Student: Here is the target, a YcfA family protein from the Patescibacteria group, possibly just one domain of it: MPSREIKPRTLLKALLKAGFEIKRQRGSSHVFLERIRNSETRRTSISLHTRPLPFGTLRAILKQTGISEDELEDLL

And here is the starting design, a 91-residue minibinder: SLREDVEALADESLSNPEVKAAMTEVYREVVALVEEYKRAGNPLAGELEEARQEFYVLYQTVQAMPDDGPKEYRAEYVEAAVEILLEALDQ

Here is the predicted structure of the unmutated complex.
């Protein structure tokens, strides 16, 4: 899986490719994303100020989105 | 009060484990308040439920951060969480 640091904007682009949409921005940098597919809703958020993403943060986002590590690699 | 507990999340003197525990308590209080609003027929129940959902996303992310990581990693997430709940409580 990504053994390297991933920048917030890089992850945002990958999530958009996976079908997520930006639903809301809170404050100057916090973006909330949502994907609805076959009656399943997945939600996550990304702080665009944090650079790069800490591993704990990336793991949480993958869990929230349901995106596997292999899928993320293909979207990068 | 819930408002006081929410405002306390922004205390920069808190350690990461202390923030995580405080967010857990705030989340329990928010869940209970949503249930109270629904039971009472409060017209703001939907807005509070949306705030609960956004808070939960931020809460999960902060819980996943390392306890010994830089405080700056959580700061923007906590700031957003406080803003969301205070806006909902100020309705």
């Amino acid at each position: 899986m990504p053994s390297r640091e991933i920048k917030p904007r890089t992850l945002l682009k990958a999530l958009l490719k996976a079908g997520f949409e930006i639903k809301r921005q809170r404050g100057s940098s916090h973006v909330f994303l949502e994907r609805i597919r076959n009656s399943e809703t997945r939600r996550t958020s990304i702080s665009l100020h944090t650079r790069p993403l800490p591993f704990g943060t990336l793991r949480a986002i993958l869990k929230q989105t349901g995106i596997s590590e292999d899928e993320l690699e293909d979207l990068l | 009060s819930l408002r006081e507990d929410v405002e306390a999340l922004a205390d920069e003197s808190l350690s990461n484990p202390e923030v995580k525990a405080a967010m857990t308590e705030v989340y329990r209080e928010v869940v209970a308040l949503v249930e109270e609003y629904k039971r009472a027929g409060n017209p703001l129940a939907g807005e509070l439920e949306e705030a609960r959902q956004e808070f939960y996303v931020l809460y999960q992310t902060v819980q996943a951060m390392p306890d010994d990581g830089p405080k700056e990693y959580r700061a923007e997430y906590v700031e957003a969480a406080v803003e969301i709940l205070l806006e909902a409580l100020d309705q």

Where do they meet?

Tutor: The binder's third and fourth helices lie across the target's strands and reach a neighboring loop and helix. There the target offers positive charges at R24, R26 and R43, rings at H30, F32 and P54, and polar side chains such as S45, S47 and Q64. Every structure, and every rise, fall or lack of change in binding, is a computed estimate rather than a measurement.

Student: The first trial is E54Q. The binder's E54, on helix 3, forms salt bridges with target R24 and R26 and rests against R24 and F32. What happens?

Tutor: Computed binding goes down. Q54 still touches target F32 and hydrogen-bonds to R26, but both salt bridges disappear, as does a hydrogen bond from binder Y77 to the backbone of target S47. Glutamine has nearly the shape of glutamate, so the missing charge is the likely cause.

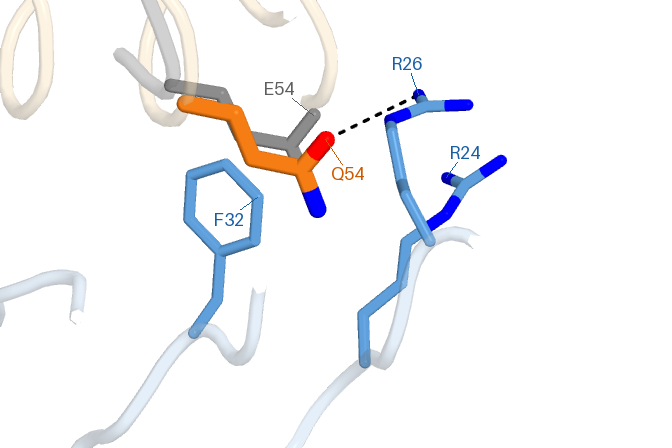
E54Q, with the old side chain in gray, the new one in orange, and target R24, R26 and F32 in blue. The close-ups each come from a single predicted structure, whose polar contacts are dashed; the text goes by what most predictions agree on, which may be fewer bonds.

Student: On helix 4, the binder's Y73 leans on target P54. What about Y73D?

Tutor: Computed binding drops sharply, and the binder can no longer be placed reliably. Aromatic rings stack well on proline, and a short, charged aspartate probably cannot supply that surface.

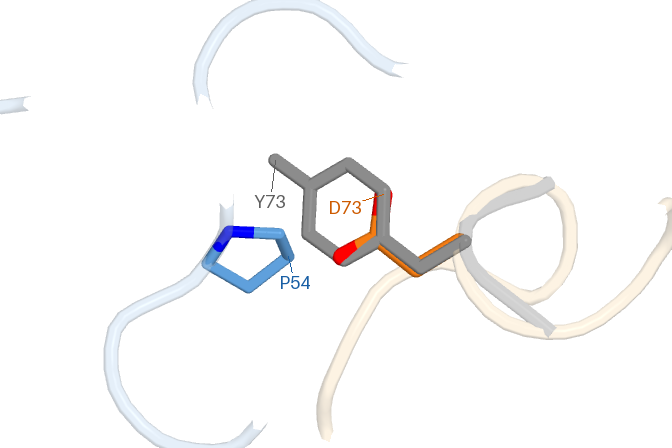
Y73D laid onto the earlier design's pose, beside target P54.

Student: The binder's L58 sits against target H30 and F32. How does L58F fare?

Tutor: It sends computed binding far down. There is no trustworthy pose to inspect, but a larger, rigid ring may not fit the space that leucine occupies.

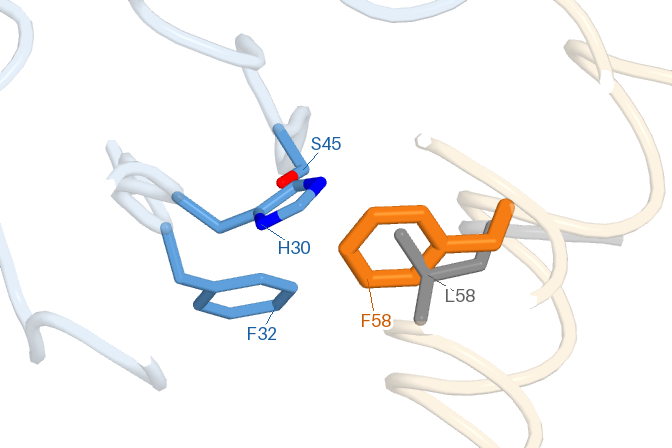
L58F with target H30, F32 and S45.

Student: And V57E? The binder's V57 touches target F32, R43, T44 and S45, and its backbone hydrogen-bonds to target Q64.

Tutor: Computed binding falls steeply, leaving the arrangement uncertain. Valine seems to fill a snug spot, where burying a charge would cost more than the nearby target R43 could repay.

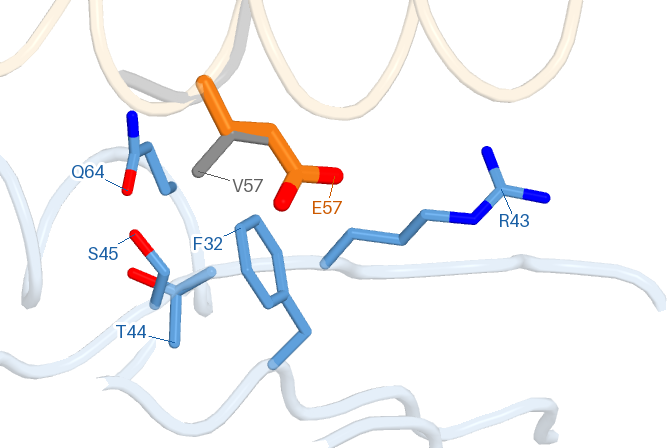
V57E among target F32, R43, T44, S45 and Q64.

Student: Next, E12P comes with I84V. The binder's E12 is in a loop with no lasting target contact, while I84 lies against target R26 and F32.

Tutor: Computed binding goes up, and this becomes the best design so far, with both swaps carried forward. V84 keeps the same partners and P12 gains none, so the contacts don't explain the rise. Proline might stiffen the loop, or valine might fit more comfortably, but neither swap can be credited alone.

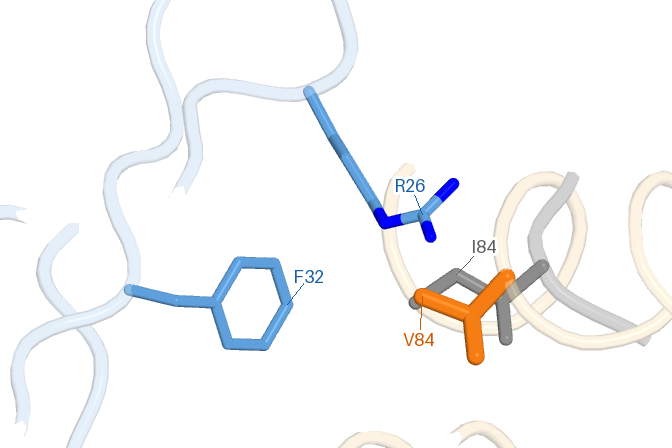
I84V beside target R26 and F32.

Student: What about E54Y with V57Y? The binder's E54 still pairs with target R24 and R26, and V57 lies along target R43, T44 and S45.

Tutor: Together they take computed binding a long way down, and no dependable complex emerges. Lost charge at 54 and crowding at 57 are both plausible, though this trial cannot separate them.

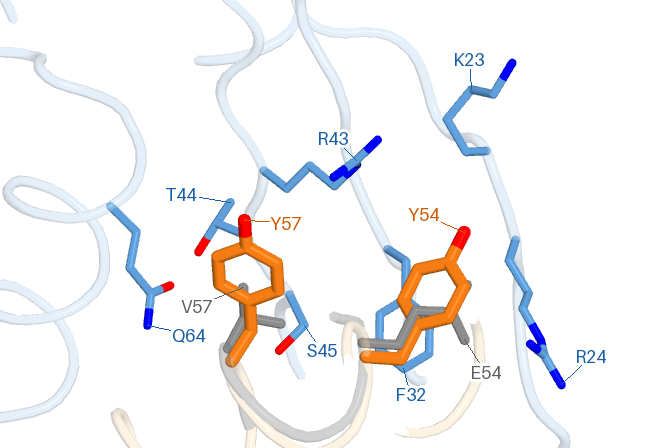
E54Y and V57Y, with target residues including R24, F32, R43 and Q64.

Student: The binder's M65, in a loop, only grazes target T57. What does M65V do?

Tutor: Computed binding goes up by a large margin, so the swap joins the best design so far. V65 itself makes no lasting target contact. Binder Y77 now reaches target T57, while binder T61 leaves that residue and binder Y73 loses a contact with target R51. The effect may be indirect, with a shorter side chain letting the helices settle differently.

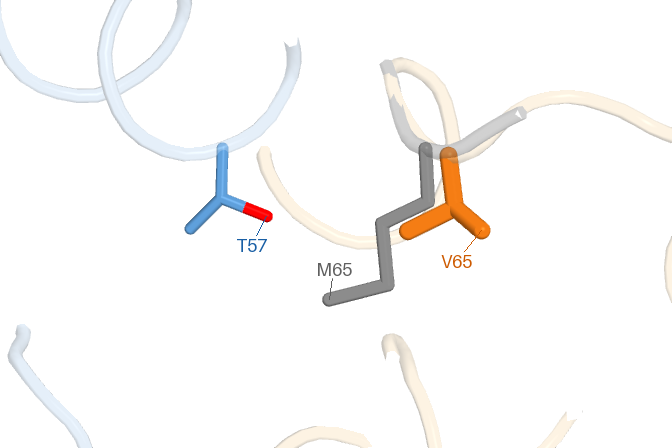
M65V near target T57.

Student: How about E54V? The glutamate there still bridges to target R24 and R26 and touches F32.

Tutor: The result is a large fall in computed binding. V54 keeps only target F32. Binder V57 slips off that ring, and binder V84 off target R26. A new salt bridge from binder E83 to target R26 apparently cannot make up the loss, which again suggests that position 54 needs its charge.

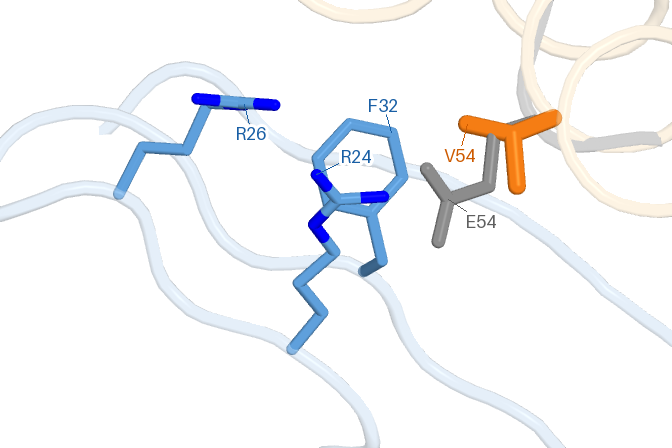
E54V with target R24, R26 and F32.

Student: The binder's V57 now nestles against target F32, R43 and T44. What comes of V57F?

Tutor: Computed binding goes far down, with no convincing placement on the target. Phenylalanine is nonpolar like valine, so size and shape are the likelier trouble.

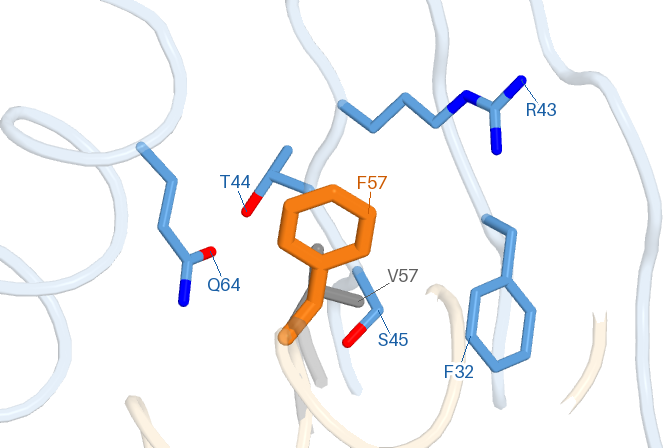
V57F among target F32, R43, T44, S45 and Q64.

Student: Another trial combines Y77V and E83Y. The binder's Y77 touches target H30, S47 and T57 and hydrogen-bonds to the S47 backbone. Binder E83 just brushes target R26.

Tutor: Computed binding drops heavily, and the pose becomes unreliable. Valine has neither the reach nor the hydroxyl of tyrosine, which could explain it, but removing an acid near target R26 may also contribute.

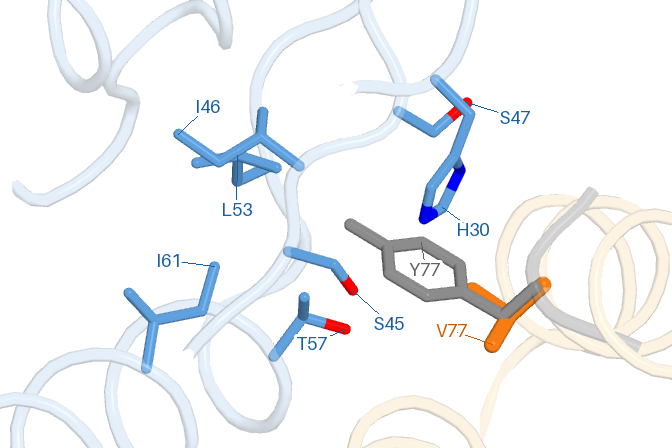
Y77V, with target residues including H30, S47 and T57.

Student: What if L58F is paired with E76K? The binder's L58 meets target H30 and F32, while E76 hydrogen-bonds to target S47 and rests on H49.

Tutor: Again computed binding is far down, without a clear structure to read. L58F already did that alone in an earlier background, so this says little about lysine at 76.

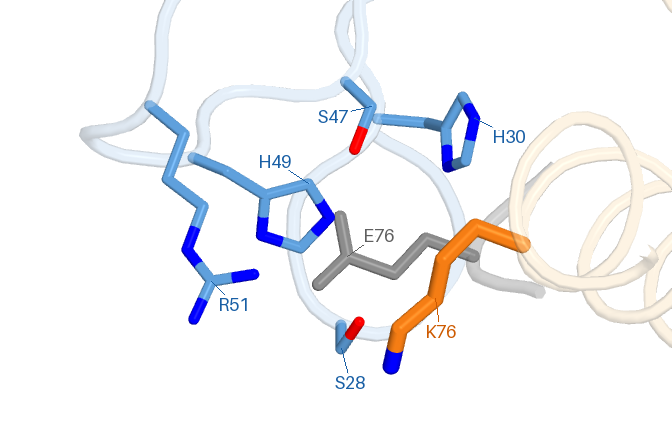
E76K near target S28, H30, S47, H49 and R51.

Student: And V84A, where the binder's valine contacts target R26 and F32?

Tutor: Computed binding stays about level, and the best design so far keeps V84. Alanine still touches target R26 but lets go of F32, so that contact seems dispensable from this position.

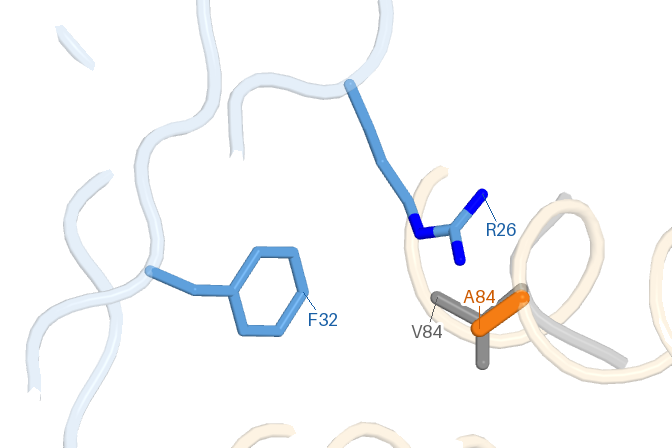
V84A beside target R26 and F32.

Student: V57K puts lysine where the binder's valine meets target F32, R43 and T44. How does it do?

Tutor: Down goes computed binding, by a wide margin, and the binder has no well-defined position. A long, positive side chain probably suits neither the tight space nor the neighboring target R43.

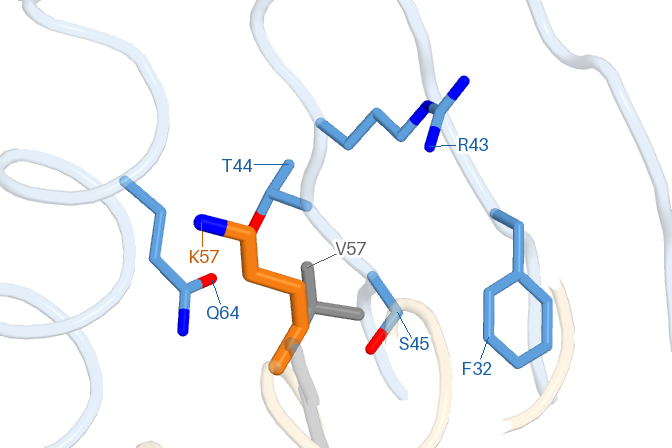
V57K among target F32, R43, T44, S45 and Q64.

Student: What about L58E, replacing the binder's leucine against target H30 and F32?

Tutor: Computed binding goes up, and E58 becomes part of the best design so far. It loses the contact with target F32, but stays against H30 and forms hydrogen bonds to H30 and S45. Glutamate likely satisfies polar groups that leucine could only cover. A position holding a nonpolar residue can still have polar partners within reach.

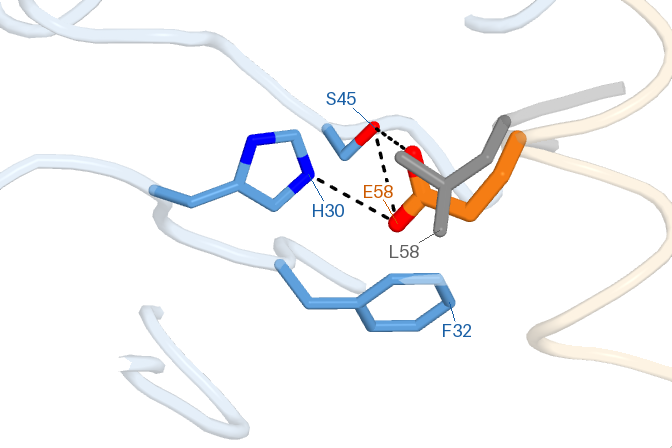
L58E with target H30, F32 and S45.

Student: The binder's Y73 still rests on target P54. What happens with Y73V?

Tutor: That brings computed binding down. V73 does touch target P54, but presumably covers less of it than the broad tyrosine ring does.

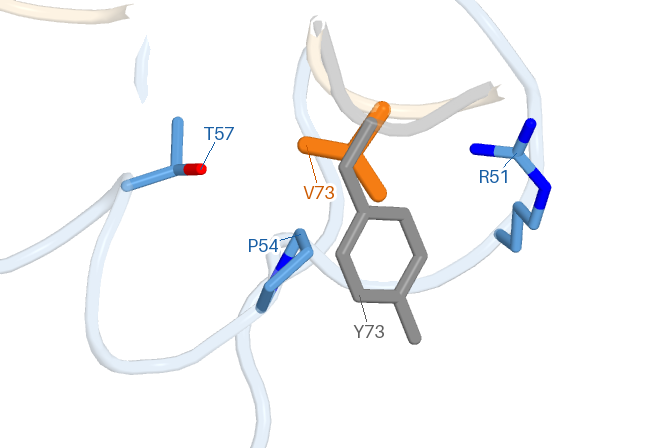
Y73V near target R51, P54 and T57.

Student: And Y73A, at that same contact with target P54?

Tutor: Computed binding falls a long way, and the binder's placement is uncertain. With valine costing less than alanine or aspartate, the pattern suggests that this proline needs a sizeable nonpolar surface against it.

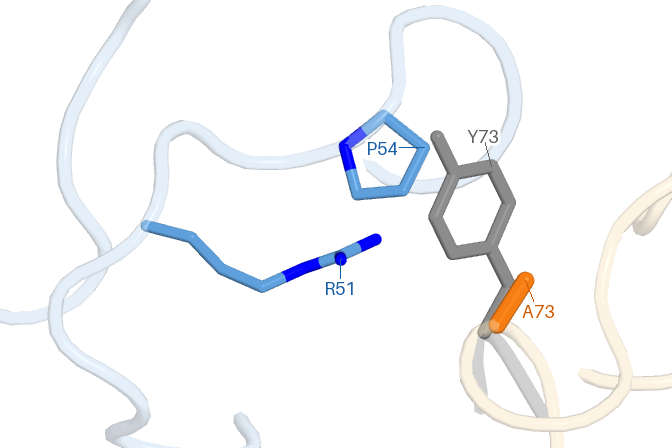
Y73A laid onto the earlier design's pose, with target R51 and P54.

Student: Now take A64R with Y77M. The binder's A64 lightly touches target G56 and A60. Its Y77 contacts target H30, I46, S47 and T57, and hydrogen-bonds to the S47 backbone.

Tutor: Computed binding goes down sharply. R64 lies against target A60 but brings its positive charge near target R59 and K63. M77 only skims target H30 and T57, without the hydrogen bond. Binder E54 and T61 gain some packing, while binder Q60 loses its hydrogen bond to target Q64. Repulsion and the missing tyrosine could each be responsible.

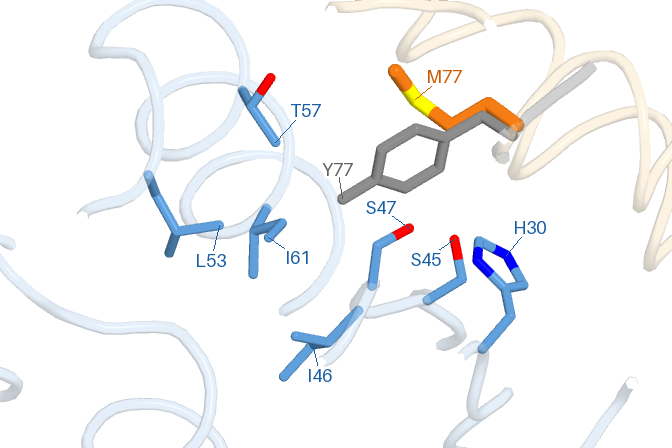
Y77M, with target residues including H30, I46, S47 and T57.

Student: The binder's N42 is in a loop, with no persistent target contact. What does N42H do?

Tutor: Computed binding is essentially unchanged, so N42 stays. Histidine makes no regular contact either, which is probably why it matters so little.

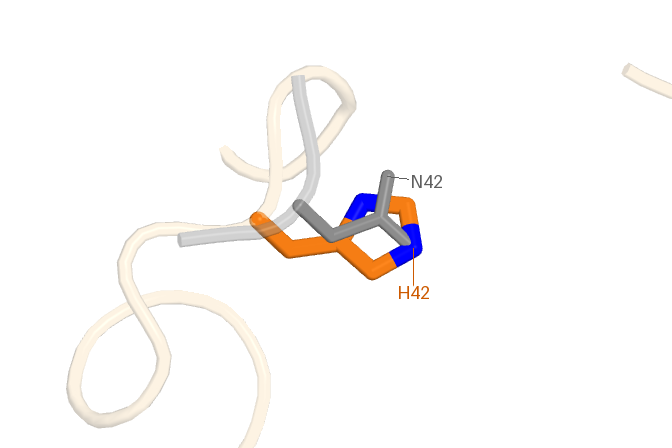
N42H, with no target residue close enough to be drawn.

Student: Which design comes out best overall?

Tutor: The one carrying E12P, L58E, M65V and I84V. Its computed binding is far above that of the start, and its interface is predicted with confidence. Its sequence is: SLREDVEALADPSLSNPEVKAAMTEVYREVVALVEEYKRAGNPLAGELEEARQEFYVEYQTVQAVPDDGPKEYRAEYVEAAVEVLLEALDQ

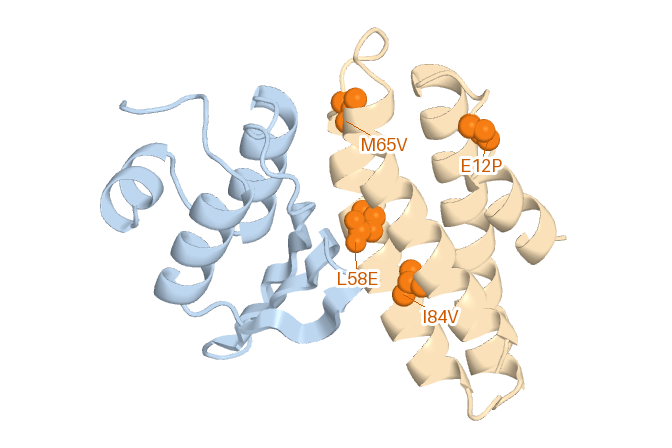
The whole final complex, with the target in pale blue, the binder in pale orange, and side chains that differ from the start as orange spheres.

Student: So what does this target want from a binder?

Tutor: On binder helix 3, the predictions favor a negative charge at 54 facing target R24, a compact valine at 57 against target F32, R43 and T44, and a glutamate at 58 that hydrogen-bonds to target H30 and S45. Binder Q60 and T61 also hydrogen-bond to target Q64, though neither is varied.

On helix 4, they favor a broad ring at 73 over target P54, and probably tyrosine at 77 reaching the target's S47 backbone, although that position changes only in paired swaps. Binder E76 hydrogen-bonds to target S29, S47 and H49, and binder E83 and E87 pair with target R26, but no trial isolates their worth. A small side chain suffices at binder position 84, and valine is favored over methionine at 65 despite making no steady contact.

The predictions argue against removing the binder's charge at 54, putting bulk or charge at 57, placing phenylalanine at 58, or shrinking 73. More tentatively, they discourage a positive charge at 64, next to the target's R59 and K63.